# Fitting a minibinder to a DUF6475 domain-containing protein

A lone phenylalanine supplies the only aromatic ring in a mostly helical site on our target, a DUF6475 domain-containing protein from Sphaerotilaceae. Every structure and binding outcome here is a computed prediction, not a measurement.

Target sequence: MQPDEYPKFLEVLTGVHDFYGKDMSDFAASLWIEAMKAFELQQVTKALTGHLMDADRGQFMPKPADIVRQLQGTQTDRALVAWGKVSAAIGQVGAYSDVVFDDPLIHLCVVDAGGWPKVCRTTYEEQSYLQHRFCEAYRAYARRGECGEYPGRLTGAGSGRDDFAKRGMLPPPPVLVGDKDLARLVLSGGTVARLAATVAVLTLPDLRPASNDPQQPGRAA

The starting 63-residue minibinder: SNLKGMSPEERKEELAKRKDIRKLIKIYTLVAEIFKGENASEKDKETYRYALNKIQELKDYLA

The binder's first helix lays Leu24, Ile27 and Tyr28 across a patch formed by the target's Gly15, Phe19, Thr49, Leu52 and Met53. Its second helix adds salt bridges to the target's Lys8 and Glu40. Each design mutates the best binder so far, the incumbent.

## The first helix and the patch around Met53

Do arginine in place of Tyr28 and asparagine in place of Asp44 favour or disfavour binding? The tyrosine rests on the target's Thr49 and Met53, while the aspartate pairs with its Lys8, near the like-charged Glu5. Predicted binding is strongly disfavoured, and no reliable pose emerges. Charge on a greasy patch or the lost salt bridge could be responsible.

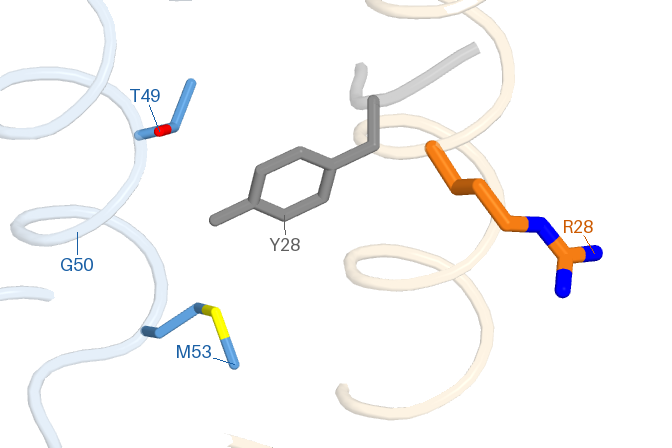
Arginine (orange) in place of Tyr28 (gray), laid onto the earlier pose, with target Thr49, Gly50 and Met53 (blue). The close-ups each come from a single predicted structure, whose polar contacts are dashed; a bond that most other predictions lack is treated as absent in the text.

Does tyrosine in place of Leu24, which nestles among the target's Phe19, Leu52 and Met53, weaken the interaction? Yes, the modelled interaction weakens. The binder docks differently, with the tyrosine against the target's Pro7, suggesting that the ring does not fit the leucine's niche.

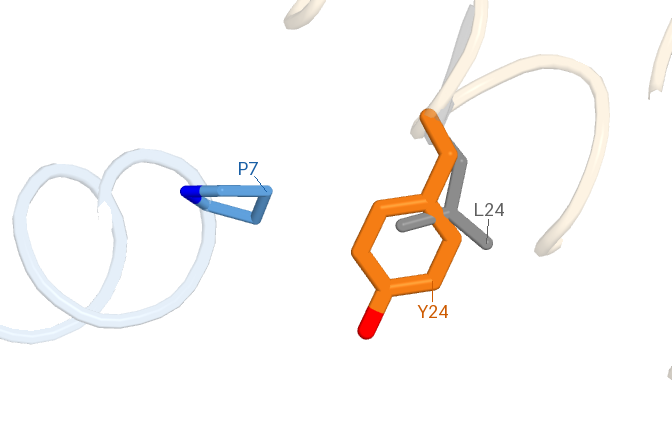
Tyrosine in place of Leu24 beside target Pro7, with the old binder laid onto the new pose.

How does tryptophan in place of Tyr28, the ring on the target's Thr49 and Met53, alter the interaction? It is predicted to diminish. In a different pose, the tryptophan only grazes Met53, probably because its double ring is too bulky.

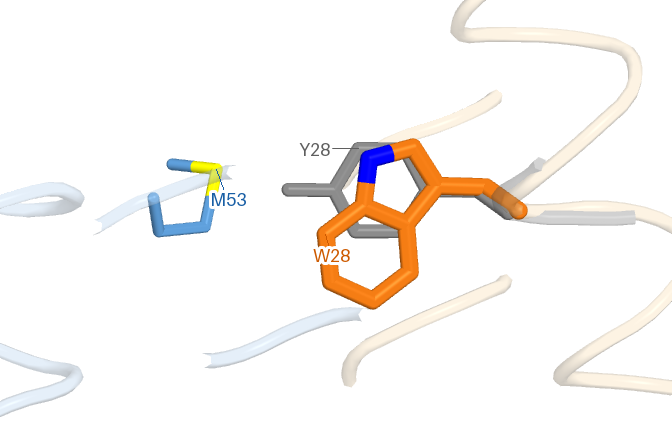
Tryptophan in place of Tyr28 near target Met53, with the old binder laid onto the new pose.

Is binding favoured by threonine in place of Tyr28, over the target's Thr49 and Met53, with leucine in place of Glu46, which skims its Lys46? Computed binding is far poorer, with no dependable pose. Threonine may be too short to cover the patch, though the two effects cannot be separated.

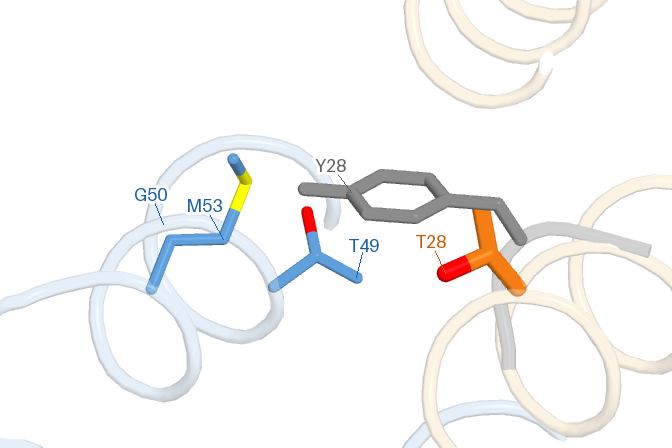
Threonine in place of Tyr28, laid onto the earlier pose, with target Thr49, Gly50 and Met53.

Does lysine in place of Leu30, which brushes the target's Glu11 and Gly15, weaken the interaction? No, the predicted interaction is essentially unaffected, and the incumbent stays. The lysine just reaches Glu11, apparently too loosely for their opposite charges to help.

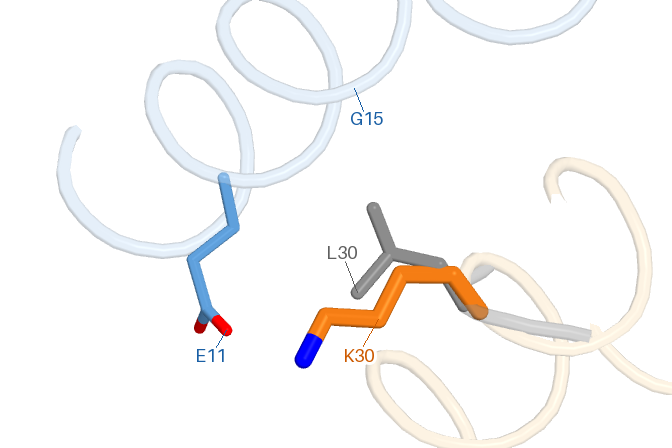
Lysine in place of Leu30, with target Glu11 and Gly15.

How does arginine in place of Lys23, which leans on the target's Phe19, alter binding? Predicted binding is about the same, so the lysine stays. The pose changes and the arginine finds no lasting partner, so the contacts do not explain the tie.

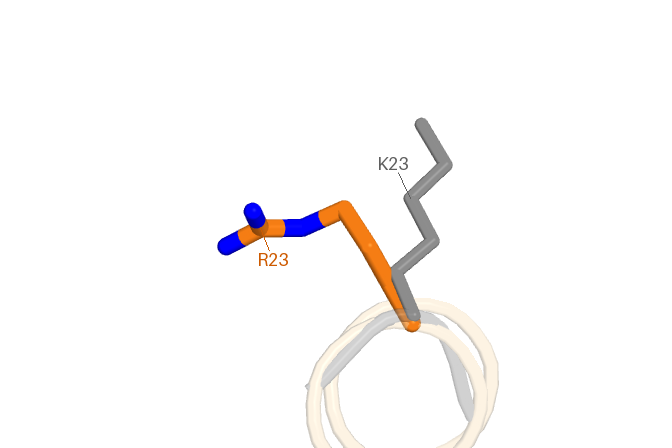
Arginine in place of Lys23, with the old binder laid onto the new pose and no target residue close enough to draw.

Does phenylalanine in place of Tyr28, removing the hydroxyl from the ring on the target's Thr49 and Met53, favour or disfavour binding? It favours predicted binding, and this design becomes the incumbent. The ring keeps both contacts, and the binder's Tyr50 gains a hydrogen bond to Thr49. The patch seems to prefer a wholly nonpolar ring of this size.

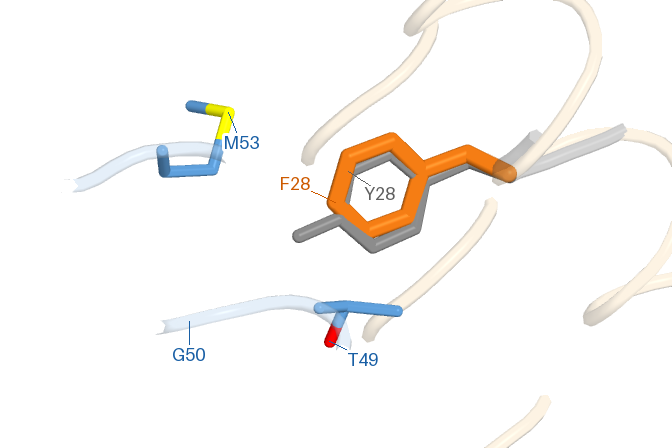
Phenylalanine in place of Tyr28, with target Thr49, Gly50 and Met53.

With Phe28 present, does lysine in place of Leu30, still skimming the target's Glu11 and Gly15, weaken the interaction? No, the modelled interaction hardly changes, and the leucine stays. The lysine again makes only glancing contact with Glu11, probably too little to matter.

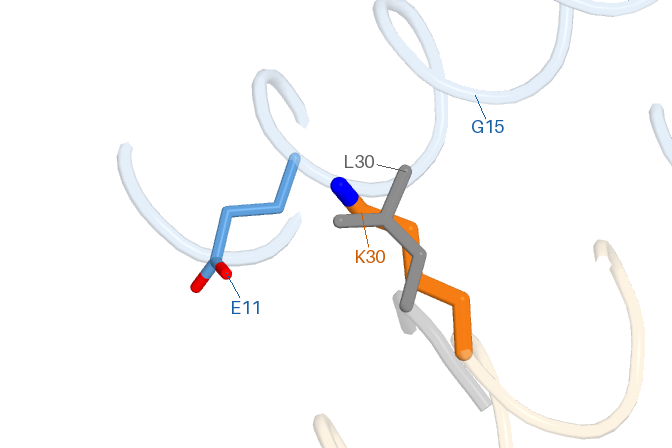
Lysine in place of Leu30, near target Glu11 and Gly15.

How does phenylalanine in place of Ile27, which sits against the target's Gly15 and Leu52, alter the interaction? The computed interaction is diminished. The ring reaches the target's Val16, Thr49 and Leu52, but the pose shifts and the binder's Leu24 loses Leu52 and Met53. The extra bulk may lever its neighbour away.

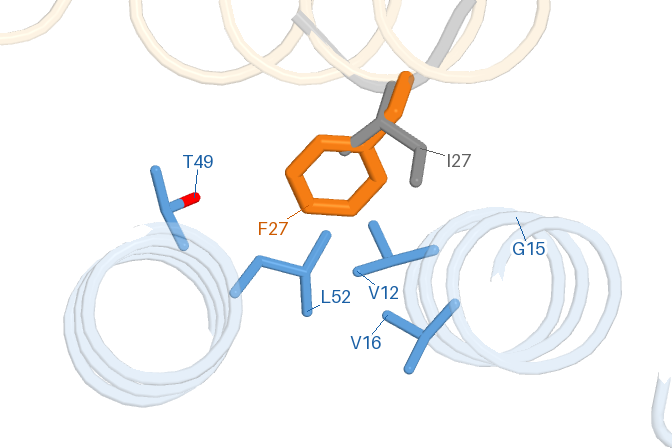
Phenylalanine in place of Ile27 among target Val12, Gly15, Val16, Thr49 and Leu52, with the old binder laid onto the new pose.

## The edges of the interface

Does tyrosine in place of Thr47, a second-helix residue lightly touching the target's Gln42 and Thr45, favour or disfavour binding? It is predicted to favour binding and is carried forward. In a shifted pose, the ring lies along the target's Lys46 and hydrogen-bonds to its Thr49, while the binder's Lys23 bonds to the backbone of target Asp18. Longer reach plausibly helps in this setting, as may the shift itself.

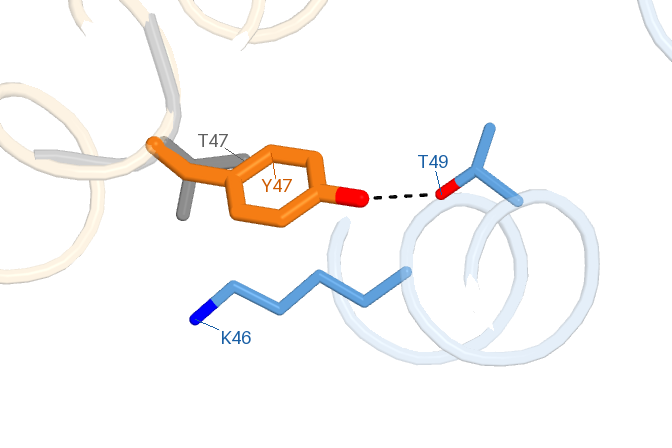
Tyrosine in place of Thr47 beside target Lys46 and Thr49, with the old binder laid onto the new pose.

Do arginine in place of Asp20 and lysine in place of Leu30 weaken the interaction? The aspartate now rests on the target's Phe19, and the leucine on its Glu11 and Val12. No, the predicted interaction tightens, and both mutations join the incumbent. As the pose shifts, the arginine hydrogen-bonds to the backbone of target Leu52 and Gly58, and the lysine forms a salt bridge with target Asp18. The binder's Leu24 also regains its lost contacts. The lysine alone is neutral in earlier designs, but it has a new partner here, so neither mutation can take sole credit.

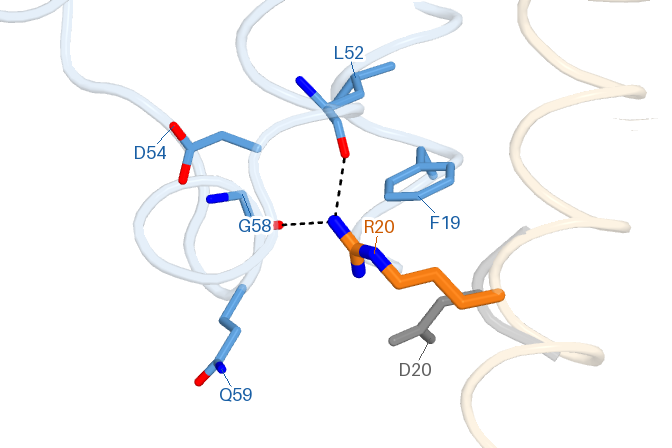
Arginine in place of Asp20 with target Phe19, Leu52, Asp54, Gly58 and Gln59, the old binder laid onto the new pose.

## The contact faces of both helices

How does phenylalanine in place of Ile27, now touching the target's Gly15, Phe19 and Leu52, alter this incumbent's interaction? The modelled interaction is greatly diminished. The ring trades Phe19 for the target's Val16, while binder Val31 loses target Thr49 and binder Leu58 loses target Met53. Crowding is again the likely cause.

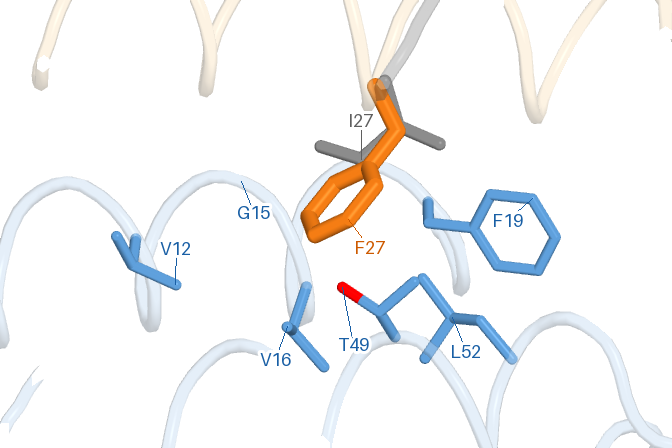
Phenylalanine in place of Ile27, with target Val12, Gly15, Val16, Phe19, Thr49 and Leu52.

Does isoleucine in place of Tyr50, which lies against the target's Lys46, favour or disfavour binding? It heavily disfavours predicted binding. The isoleucine makes no consistent contact, and binder Phe35 loses target Val12. The shorter side chain presumably cannot span the gap from the second helix.

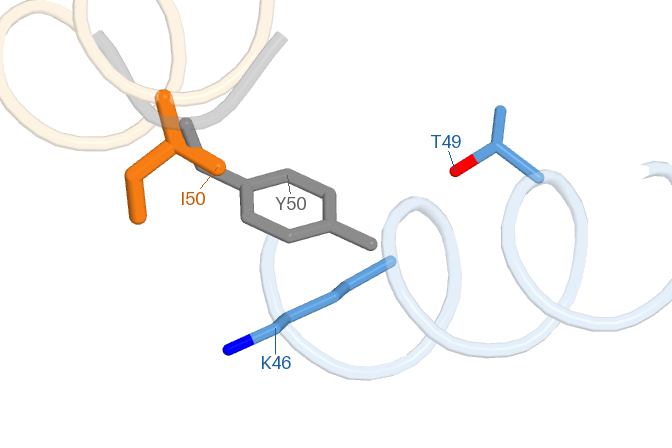
Isoleucine in place of Tyr50, with target Lys46 and Thr49.

Does the interaction weaken with serine in place of Asn2, a loop residue with no stable target contact, plus phenylalanine in place of Ile27, against the target's Gly15, Phe19 and Leu52? Yes, it is predicted to weaken sharply. The serine finds no partner, and the ring again swaps Phe19 for the target's Val16. Phenylalanine alone causes a large drop, so it probably accounts for this one.

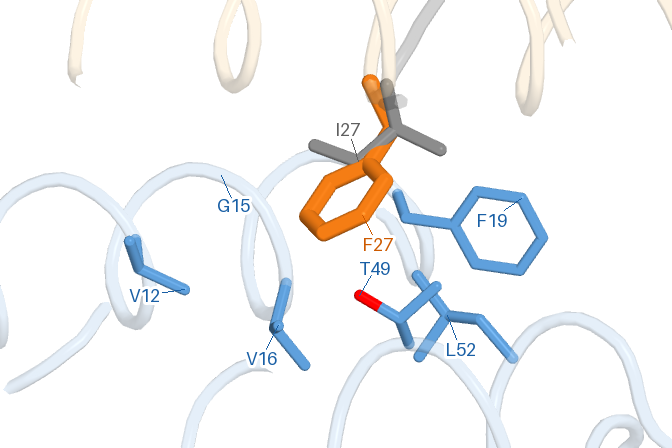
Phenylalanine in place of Ile27, amid target Val12, Gly15, Val16, Phe19, Thr49 and Leu52.

How do tyrosine in place of Lys54 and valine in place of Leu58 alter the interaction? From the second helix, the lysine grazes the target's Met53 and the leucine presses against it. The computed interaction is much diminished. The tyrosine now covers Met53, the valine scarcely reaches it, and binder Ile27 loses target Gly15 and Leu52. Either mutation might unsettle the first helix's fit.

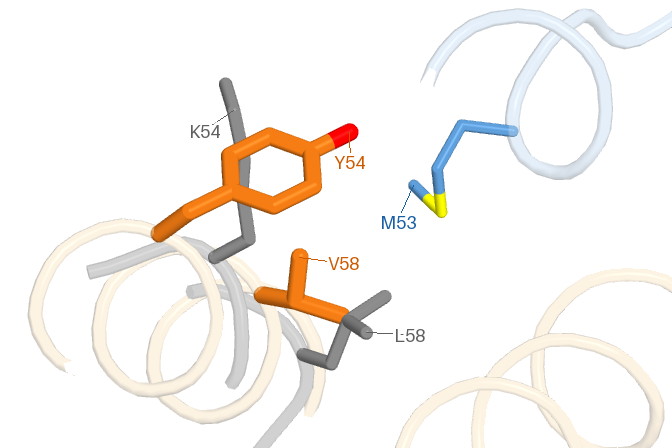
Tyrosine in place of Lys54 and valine in place of Leu58, with target Met53.

Does leucine in place of Phe35, whose ring meets the target's Val12, Leu41, Gln42 and Thr45, favour or disfavour binding? It strongly disfavours modelled binding. The leucine keeps only a faint touch on Thr45, suggesting that it cannot fill the space the ring occupies.

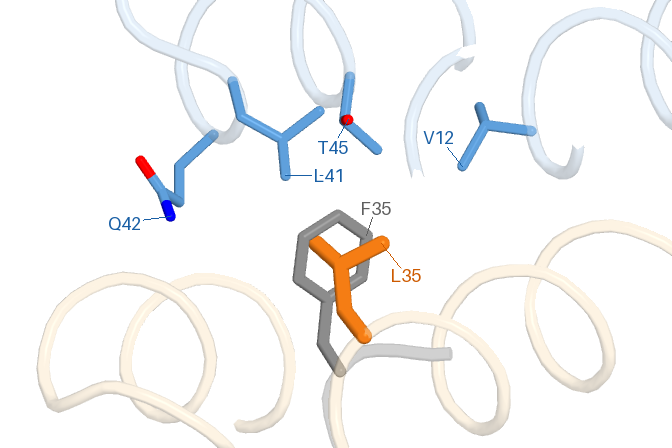
Leucine in place of Phe35, with target Val12, Leu41, Gln42 and Thr45.

## Around the target's Thr49

Does tyrosine in place of Phe28, restoring the hydroxyl over the target's Thr49 and Met53, weaken the interaction? Yes, the predicted interaction weakens greatly. The tyrosine keeps both contacts and adds hydrogen bonds to the side chain and backbone of Thr49, so contacts alone do not explain the loss. Stripping water from the hydroxyl may cost more than those bonds repay.

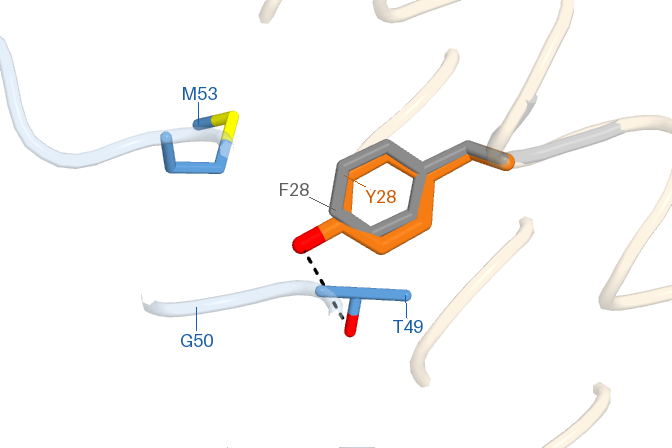
Tyrosine in place of Phe28, with target Thr49, Gly50 and Met53.

How does threonine in place of Tyr47, which touches the target's Thr45 and Lys46 and hydrogen-bonds to its Thr49, alter the interaction? It leaves the predicted interaction about the same, and the incumbent stays. The threonine touches only Thr45, and the binder's Lys30 loses its salt bridge, but binder Tyr50 takes over the bond to Thr49, which may compensate.

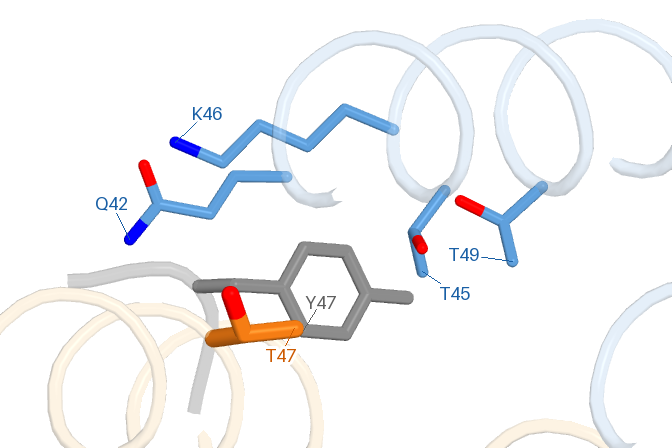
Threonine in place of Tyr47, with target Gln42, Thr45, Lys46 and Thr49.

## What this target wants

The best design carries Arg20, Phe28, Lys30 and Tyr47, and is predicted to bind far better than the start, with a confidently modelled interface.

Its sequence: SNLKGMSPEERKEELAKRKRIRKLIKIFTKVAEIFKGENASEKDKEYYRYALNKIQELKDYLA

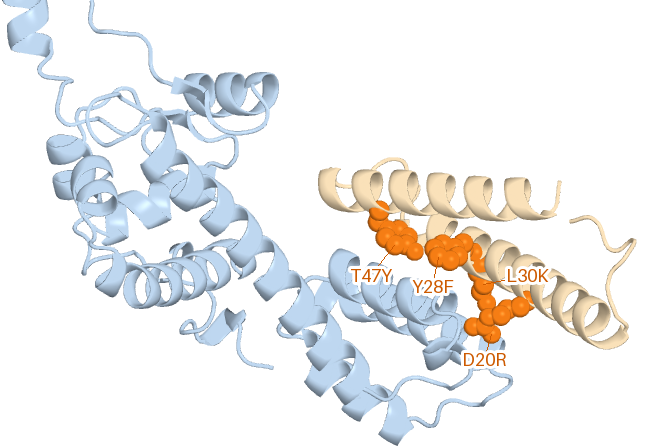
The final complex, with the target pale blue, the binder pale orange and the side chains that differ from the start as orange spheres.

The predictions favour a closely fitted nonpolar face on the binder's first helix: Leu24 and Ile27 against the target's Phe19 and Leu52, Phe28 over its Thr49 and Met53, and Phe35 by its Val12 and Leu41. On the second helix, they favour a long aromatic side chain at position 50 against the target's Lys46, and keeping the Lys54 and Leu58 pair near its Met53.

At the edges they favour polar reach, with the binder's Arg20 and Lys30, taken together, engaging the target's backbone and Asp18. A hydrogen bond to the target's Thr49 seems able to come from either binder Tyr47 or Tyr50.

They argue against bulky rings in place of the binder's Leu24 or Ile27, a hydroxyl or larger ring at position 28, and smaller aliphatic side chains at 35 or 50.